How does a binder grip a surface crowded with carboxylates? This site on the DUF4259 domain-containing protein from Rheinheimera baltica is rich in aspartate and glutamate, whose charges are costly to pull away from water, and it offers little hydrophobic surface.

Target sequence: MGAWSAEPFGNDTACDWASELEDSQGLSAVNKALQAVLECDDYIDADIGEEALAAVEVIAKLLGKGTQNDAYTEDVDAWVAAQTEQPDASVITNAKQVLKRLSSDESELMELWEDDDDFTDSLNLLAQQIS

The starting design is a 72-residue minibinder that meets the site with two helices.

Starting sequence: MSIKELEELLAFLKAILKALFYFIKFLKKRDPKANAEIIQKLRKIKKRIMYIYRFVKFIYRRKVRRERRANQ

Here is the predicted structure of the unmutated complex.
């Protein structure tokens, strides 16, 4: 009912965001999702966090280092395969900062997953894949 | 409910979730051991409100899509 795993596309928010990605040009939807996190002050709501994690997974996939490959990522995988634009250094830097912020005490997602290491493991794997 | 009313309900539910986030944070900073039981109850309440929020958002997104199709 909304989230079934700690994976980037393990929730309804990320899967709905995928439609926005498919309707957009280049990396505009990815950059928008990252900026939404970076522009938060001291509270990062779960929806913003879930979209940003989906965006980081898209970056990892564009680098050939995605972390999730299943039925939930089929449309995103097709979109990635059709792209010629690669994330530049500034996009990768922003994604790393997003992962830092989502693991902090400002993050509603971190609060919601606090008793379950699966979320921290997902963040760490993403950080590894875009490093 | 209209699209505008659903948007208002979503904003209201987000405000509640945000208030719970800060209240839980306050309780943890004051005394995490003494407040452990109430923190866990508040987290359960927050998770139920999150389910309601996501359900309302699903209804909202379907209604927006229907109105886009009706306007074409």
């Amino acid at each position: 009912m909304g989230a079934w795993s700690a994976e980037p596309f393990g929730n309804d928010t990320a899967c709905d965001w995928a439609s926005e990605l498919e309707d957009s040009q280049g990396l505009s939807a990815v950059n928008k999702a990252l900026q939404a996190v970076l522009e938060c002050d001291d509270y990062i709501d779960a929806d913003i966090g879930e979209e940003a994690l989906a965006a980081v997974e898209v970056i990892a996939k564009l680098l050939g280092k995605g972390t999730q490959n299943d039925a939930y990522t089929e449309d995103v995988d097709a979109w990635v395969a059709a792209q010629t634009e690669q994330p530049d250094a500034s996009v990768i830097t922003n994604a790393k900062q997003v992962l830092k912020r989502l693991s902090s005490d400002e993050s509603e997602l971190m609060e919601l997953w606090e008793d379950d290491d699966d979320f921290t493991d997902s963040l760490n794997l993403l950080a590894q894949q875009i490093s | 409910m209209s699209i505008k009313e659903l948007e208002e309900l979503l904003a209201f539910l987000k405000a509640i979730l945000k208030a719970l986030f800060y209240f839980i944070k306050f309780l943890k900073k004051r005394d995490p051991k003494a407040n452990a039981e109430i923190i866990q109850k508040l987290r359960k309440i927050k998770k139920r409100i999150m389910y309601i929020y996501r359900f309302v958002k699903f209804i909202y997104r379907r209604k927006v899509r229907r109105e886009r199709r009706a306007n074409q």

All structures here are computed, and the effects on binding drawn from them are predictions that no experiment has checked. Each round mutates the running best, which is at first the starting design. Mutations are always in the binder.

## Round 1

Problem: What does Y22F, on helix 1, do to the design?

Solution: It scores above the start and becomes the running best. Y22 hydrogen-bonds to target D42. F22 gives up that bond but rests against both D42 and target Y43, while binder K14 loses its salt bridge to target D47. Aromatic packing may be worth more here than the hydroxyl.

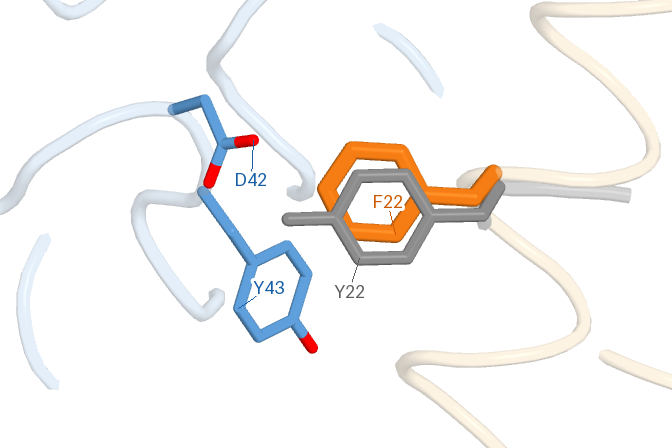
Y22F beside target D42 and Y43, with the old side chain gray, the new one orange and target residues blue. Dashes in these pictures mark polar contacts in a single prediction; the description keeps to bonds found in a majority of the models.

## Round 2

Problem: K46R keeps a positive charge on helix 2. How does it fare?

Solution: The variant scores above the running best and replaces it. Arginine keeps lysine's salt bridge to target E111 and contact with L112, but drops the bridge to E108. Binder K28 gains a bridge to E111, so the benefit may be indirect.

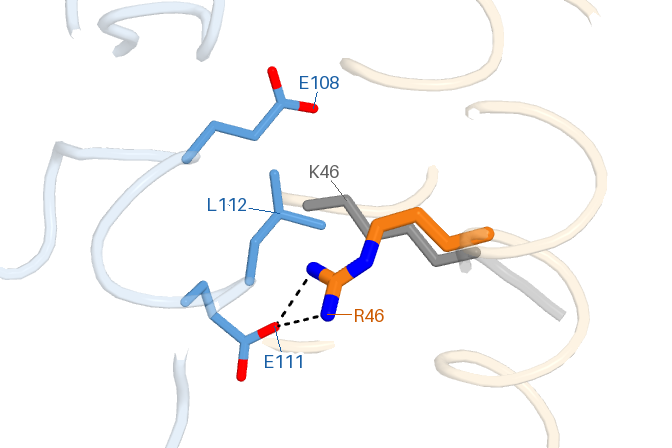
K46R with target E108, E111 and L112.

## Round 3

Problem: What follows from combining L17R on helix 1 with R46L?

Solution: Together they score above the running best, and both are carried forward. L17 only grazes target Y43 and E108, whereas R17 forms salt bridges with D47 and E108. L46 gives up the bridge to target E111 but stays against L112. Binder I24 and R43 gain contacts with E111, and K28 with target E114. The charge may be better placed at 17, though neither mutation can be credited separately.

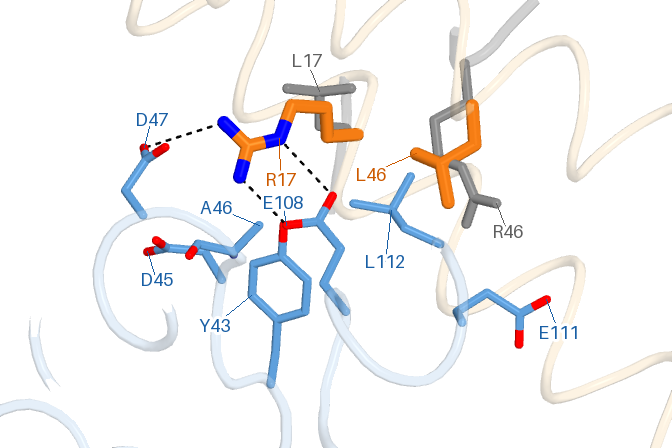
L17R and R46L among target Y43, D47, E108, E111 and L112.

## Round 4

Problem: How does R61T, on helix 2, compare?

Solution: It scores about level with the running best, which stays. R61 forms a salt bridge with target D16, which threonine hardly reaches. That bridge apparently contributes little.

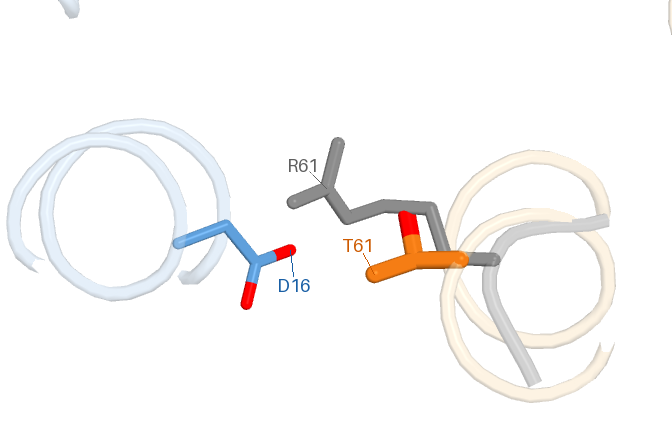
R61T beside target D16.

## Round 5

Problem: What happens with R17K and L46M together?

Solution: The pair scores far below the running best and is dropped. K17 bridges to target E108 but not D47. M46 lies against target E111 and L112, and binder R61 gains a bridge to target E51. Lysine may be unable to span two carboxylates as arginine's broad guanidinium does, but methionine could share the blame.

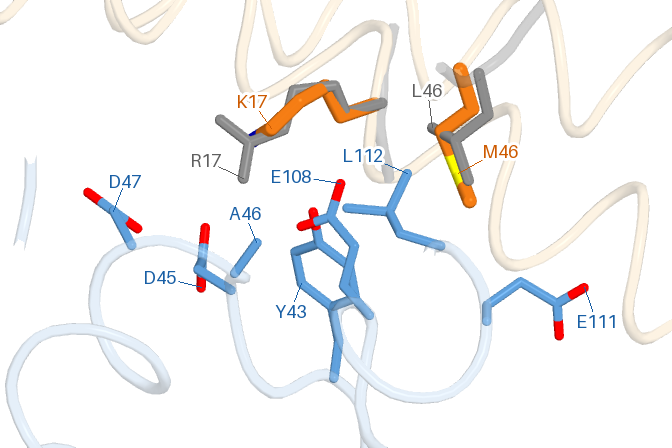
R17K and L46M with target D47, E108, E111 and L112.

## Round 6

Problem: F21N puts a small amide on helix 1. What is the result?

Solution: This mutation scores far below the running best and is discarded. F21 nestles among target Y43, E106, S107, E108 and E111. With asparagine, the binder cannot be placed reliably, suggesting that the ring anchors the interface.

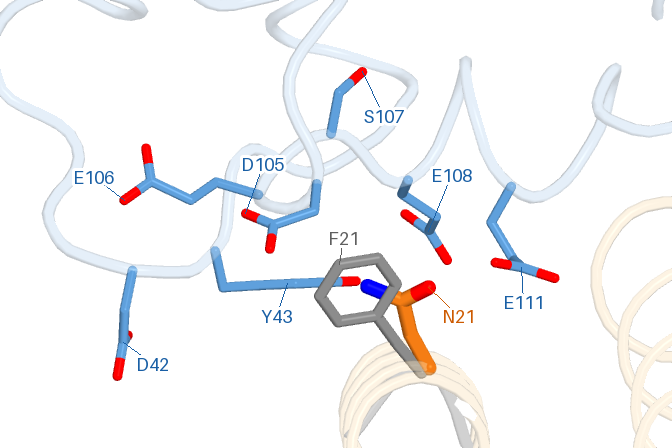
F21N laid onto the earlier design's pose, near target Y43, E106, S107, E108 and E111.

## Round 7

Problem: Where does R17N land?

Solution: Far below the running best, so R17 stays. The salt bridges to target D47 and E108 vanish, and the binder sits differently, with N17 hydrogen-bonding to the backbone of target G2 and A3. A short, neutral amide probably cannot hold the original arrangement.

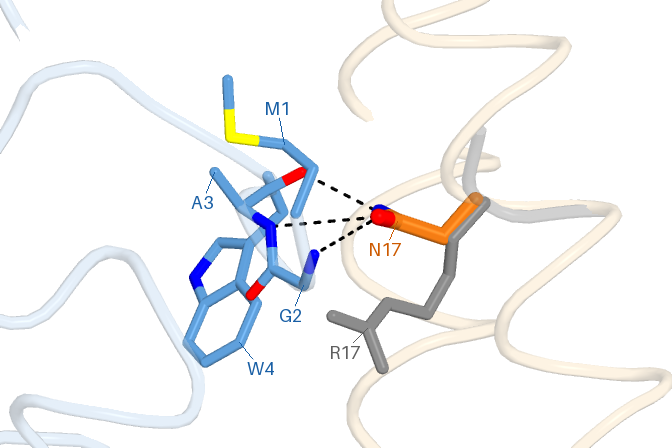
R17N near target M1, G2, A3 and W4, with the old binder laid onto the new pose.

## Round 8

Problem: What is the effect of V56T on helix 2?

Solution: The two designs score about alike, and V56 is retained. Neither side chain keeps a lasting contact with the target, which likely explains the indifference.

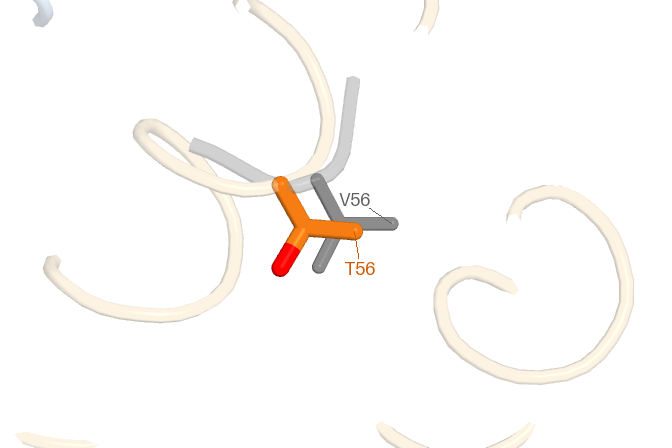
V56T, with no target residue close enough to draw.

## Round 9

Problem: F21Y adds a hydroxyl to the ring. How does it compare?

Solution: Tyrosine scores below the running best and is not kept. It preserves most of the ring's packing and hydrogen-bonds to the backbone of target D105, but contact with S107 goes, as does binder K25's salt bridge to D105. The new bond seems not to repay what it displaces.

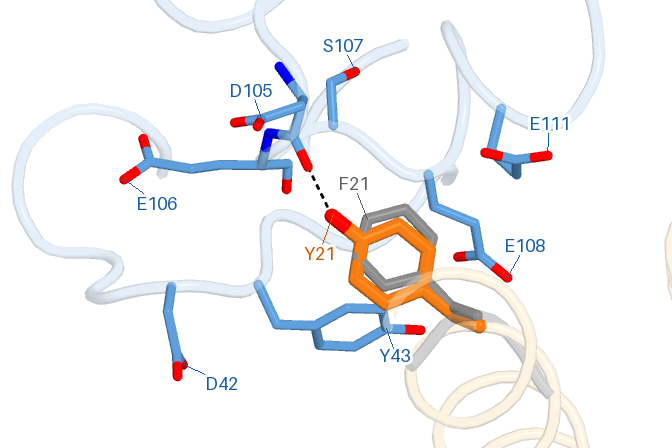
F21Y among target Y43, D105, E106, S107, E108 and E111.

## Round 10

Problem: How does the design respond to R54H on helix 2?

Solution: It scores roughly even with the running best, which stands. Histidine loses the salt bridge to target E50, keeps contact with G2 and adds M1. Binder M50 also parts from target A46. These changes may be minor or may offset each other.

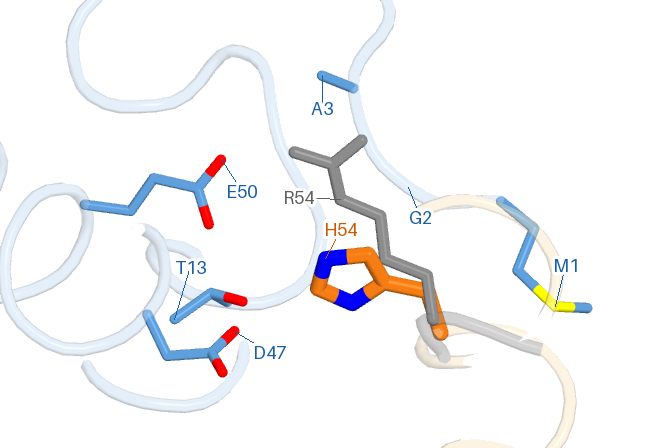
R54H near target M1, G2 and E50.

## Round 11

Problem: What comes of pairing L46E with R61K?

Solution: The combination scores far below the running best and is set aside. L46 touches target L112 and R61 bridges to D16, but the variant yields no dependable model of the complex. Since position 61 tolerates threonine, the likelier cause is E46, a negative charge near target E108 and E111.

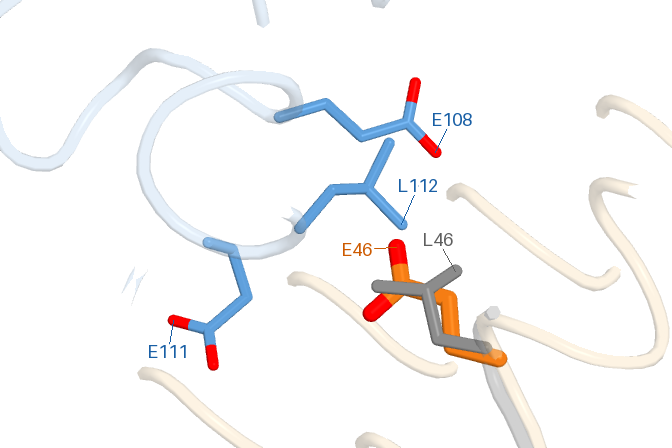
L46E laid onto the earlier design's pose, with target E108, E111 and L112.

## Round 12

Problem: R43Y brings an aromatic ring to helix 2. How does it fare?

Solution: It scores far below the running best, so R43 remains. Tyrosine still lies against target E111 and E114 and hydrogen-bonds to E111, but arginine's salt bridge and backbone hydrogen bond to that residue are gone. Binder I24 loses contact with E111, and K47 its bridge to target D115. Packing apparently cannot replace charge here.

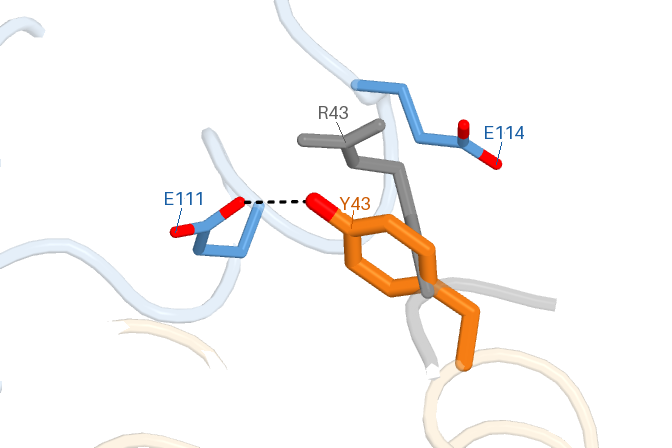
R43Y beside target E111 and E114.

## Round 13

Problem: What do F21S and L46E do together?

Solution: They score far below the running best, and neither is kept. The binder's placement becomes uncertain, leaving no new contacts to interpret. Losing the ring beside target Y43, replacing the leucine beside L112 with an acid, or both could be responsible.

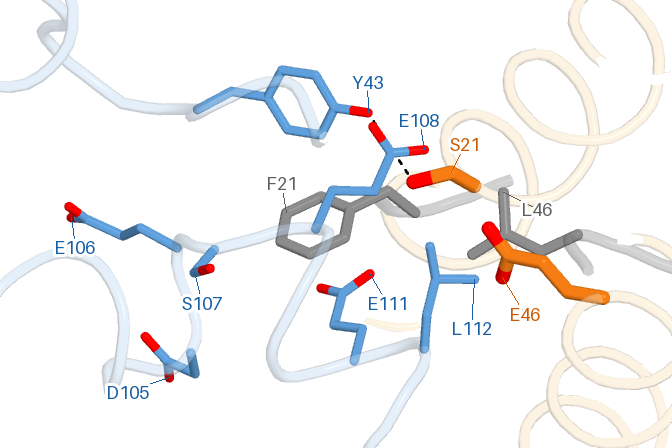
F21S and L46E with target Y43, E108, E111 and L112.

## Round 14

Problem: Where does Y51M, on helix 2, leave the design?

Solution: About on a par with the running best, which is unchanged. In this design neither tyrosine nor methionine touches the target consistently, so there is probably little to gain or lose.

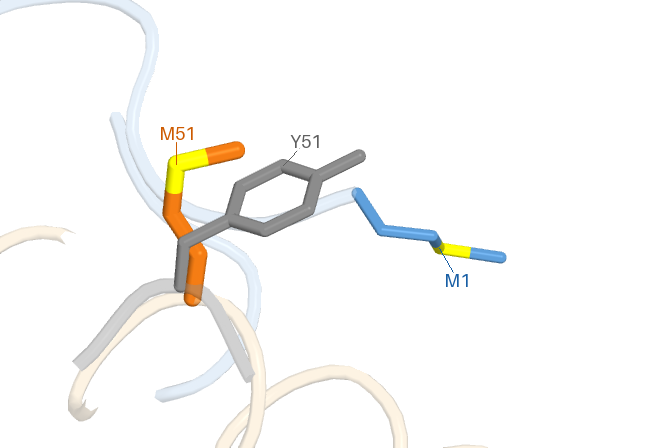
Y51M near target M1.

## Round 15

Problem: How does K25E on helix 1 perform alongside L46F?

Solution: The double mutant scores far below the running best and is dropped. No trustworthy arrangement emerges. K25 holds target D105 through a salt bridge and a backbone hydrogen bond, and glutamate would be expected to repel it. Phenylalanine may also be too bulky for leucine's place beside target L112. The two effects cannot be separated.

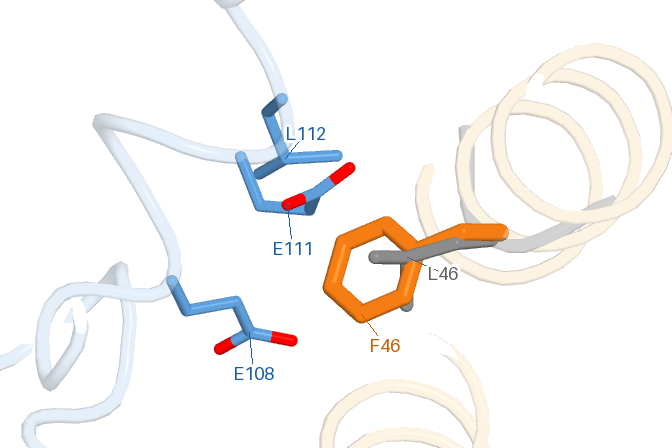
L46F laid onto the earlier design's pose, near target E108, E111 and L112.

## Round 16

Problem: F21I exchanges one hydrophobic side chain for another. What happens?

Solution: Isoleucine scores far below the running best, and F21 stays. The binder finds no convincing position on the target. Hydrophobicity alone seems insufficient: a branched chain probably cannot copy the flat ring's fit between target Y43 and the stretch from E106 to E111.

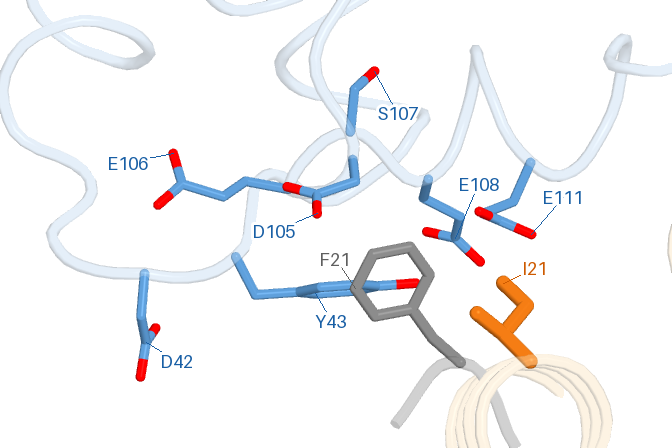
F21I among target Y43, E106, S107, E108 and E111.

## The overall best

The best design comes from round 3. It differs from the start by L17R, Y22F and K46L, scores far above it, and has a confidently predicted interface.

Final sequence: MSIKELEELLAFLKAIRKALFFFIKFLKKRDPKANAEIIQKLRKILKRIMYIYRFVKFIYRRKVRRERRANQ

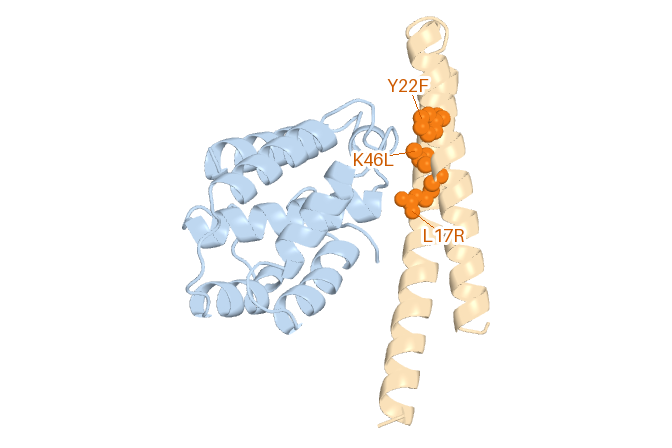
The final complex, with the target pale blue, the binder pale orange and side chains that differ from the start as orange spheres.

## What this target wants

The predictions favor a hydrophobic anchor surrounded by well-placed positive charges. On the binder, position 21 prefers phenylalanine to every alternative tried, and F22 adds packing against target Y43. Arginine suits position 17, where it spans target D47 and E108, and position 43, where it holds E111. Leucine at 46 beside target L112 and lysine at 25 beside D105 also appear favorable, though that evidence comes from paired mutations.

The predictions argue against removing or hydroxylating the ring at 21, against neutral replacements at 17 or 43, and probably against acids at 25 or 46. Positions 51, 54, 56 and 61 each tolerate the single mutation tried, even where a salt bridge is lost. On this acidic surface, the predicted value of a positive charge depends on where it sits.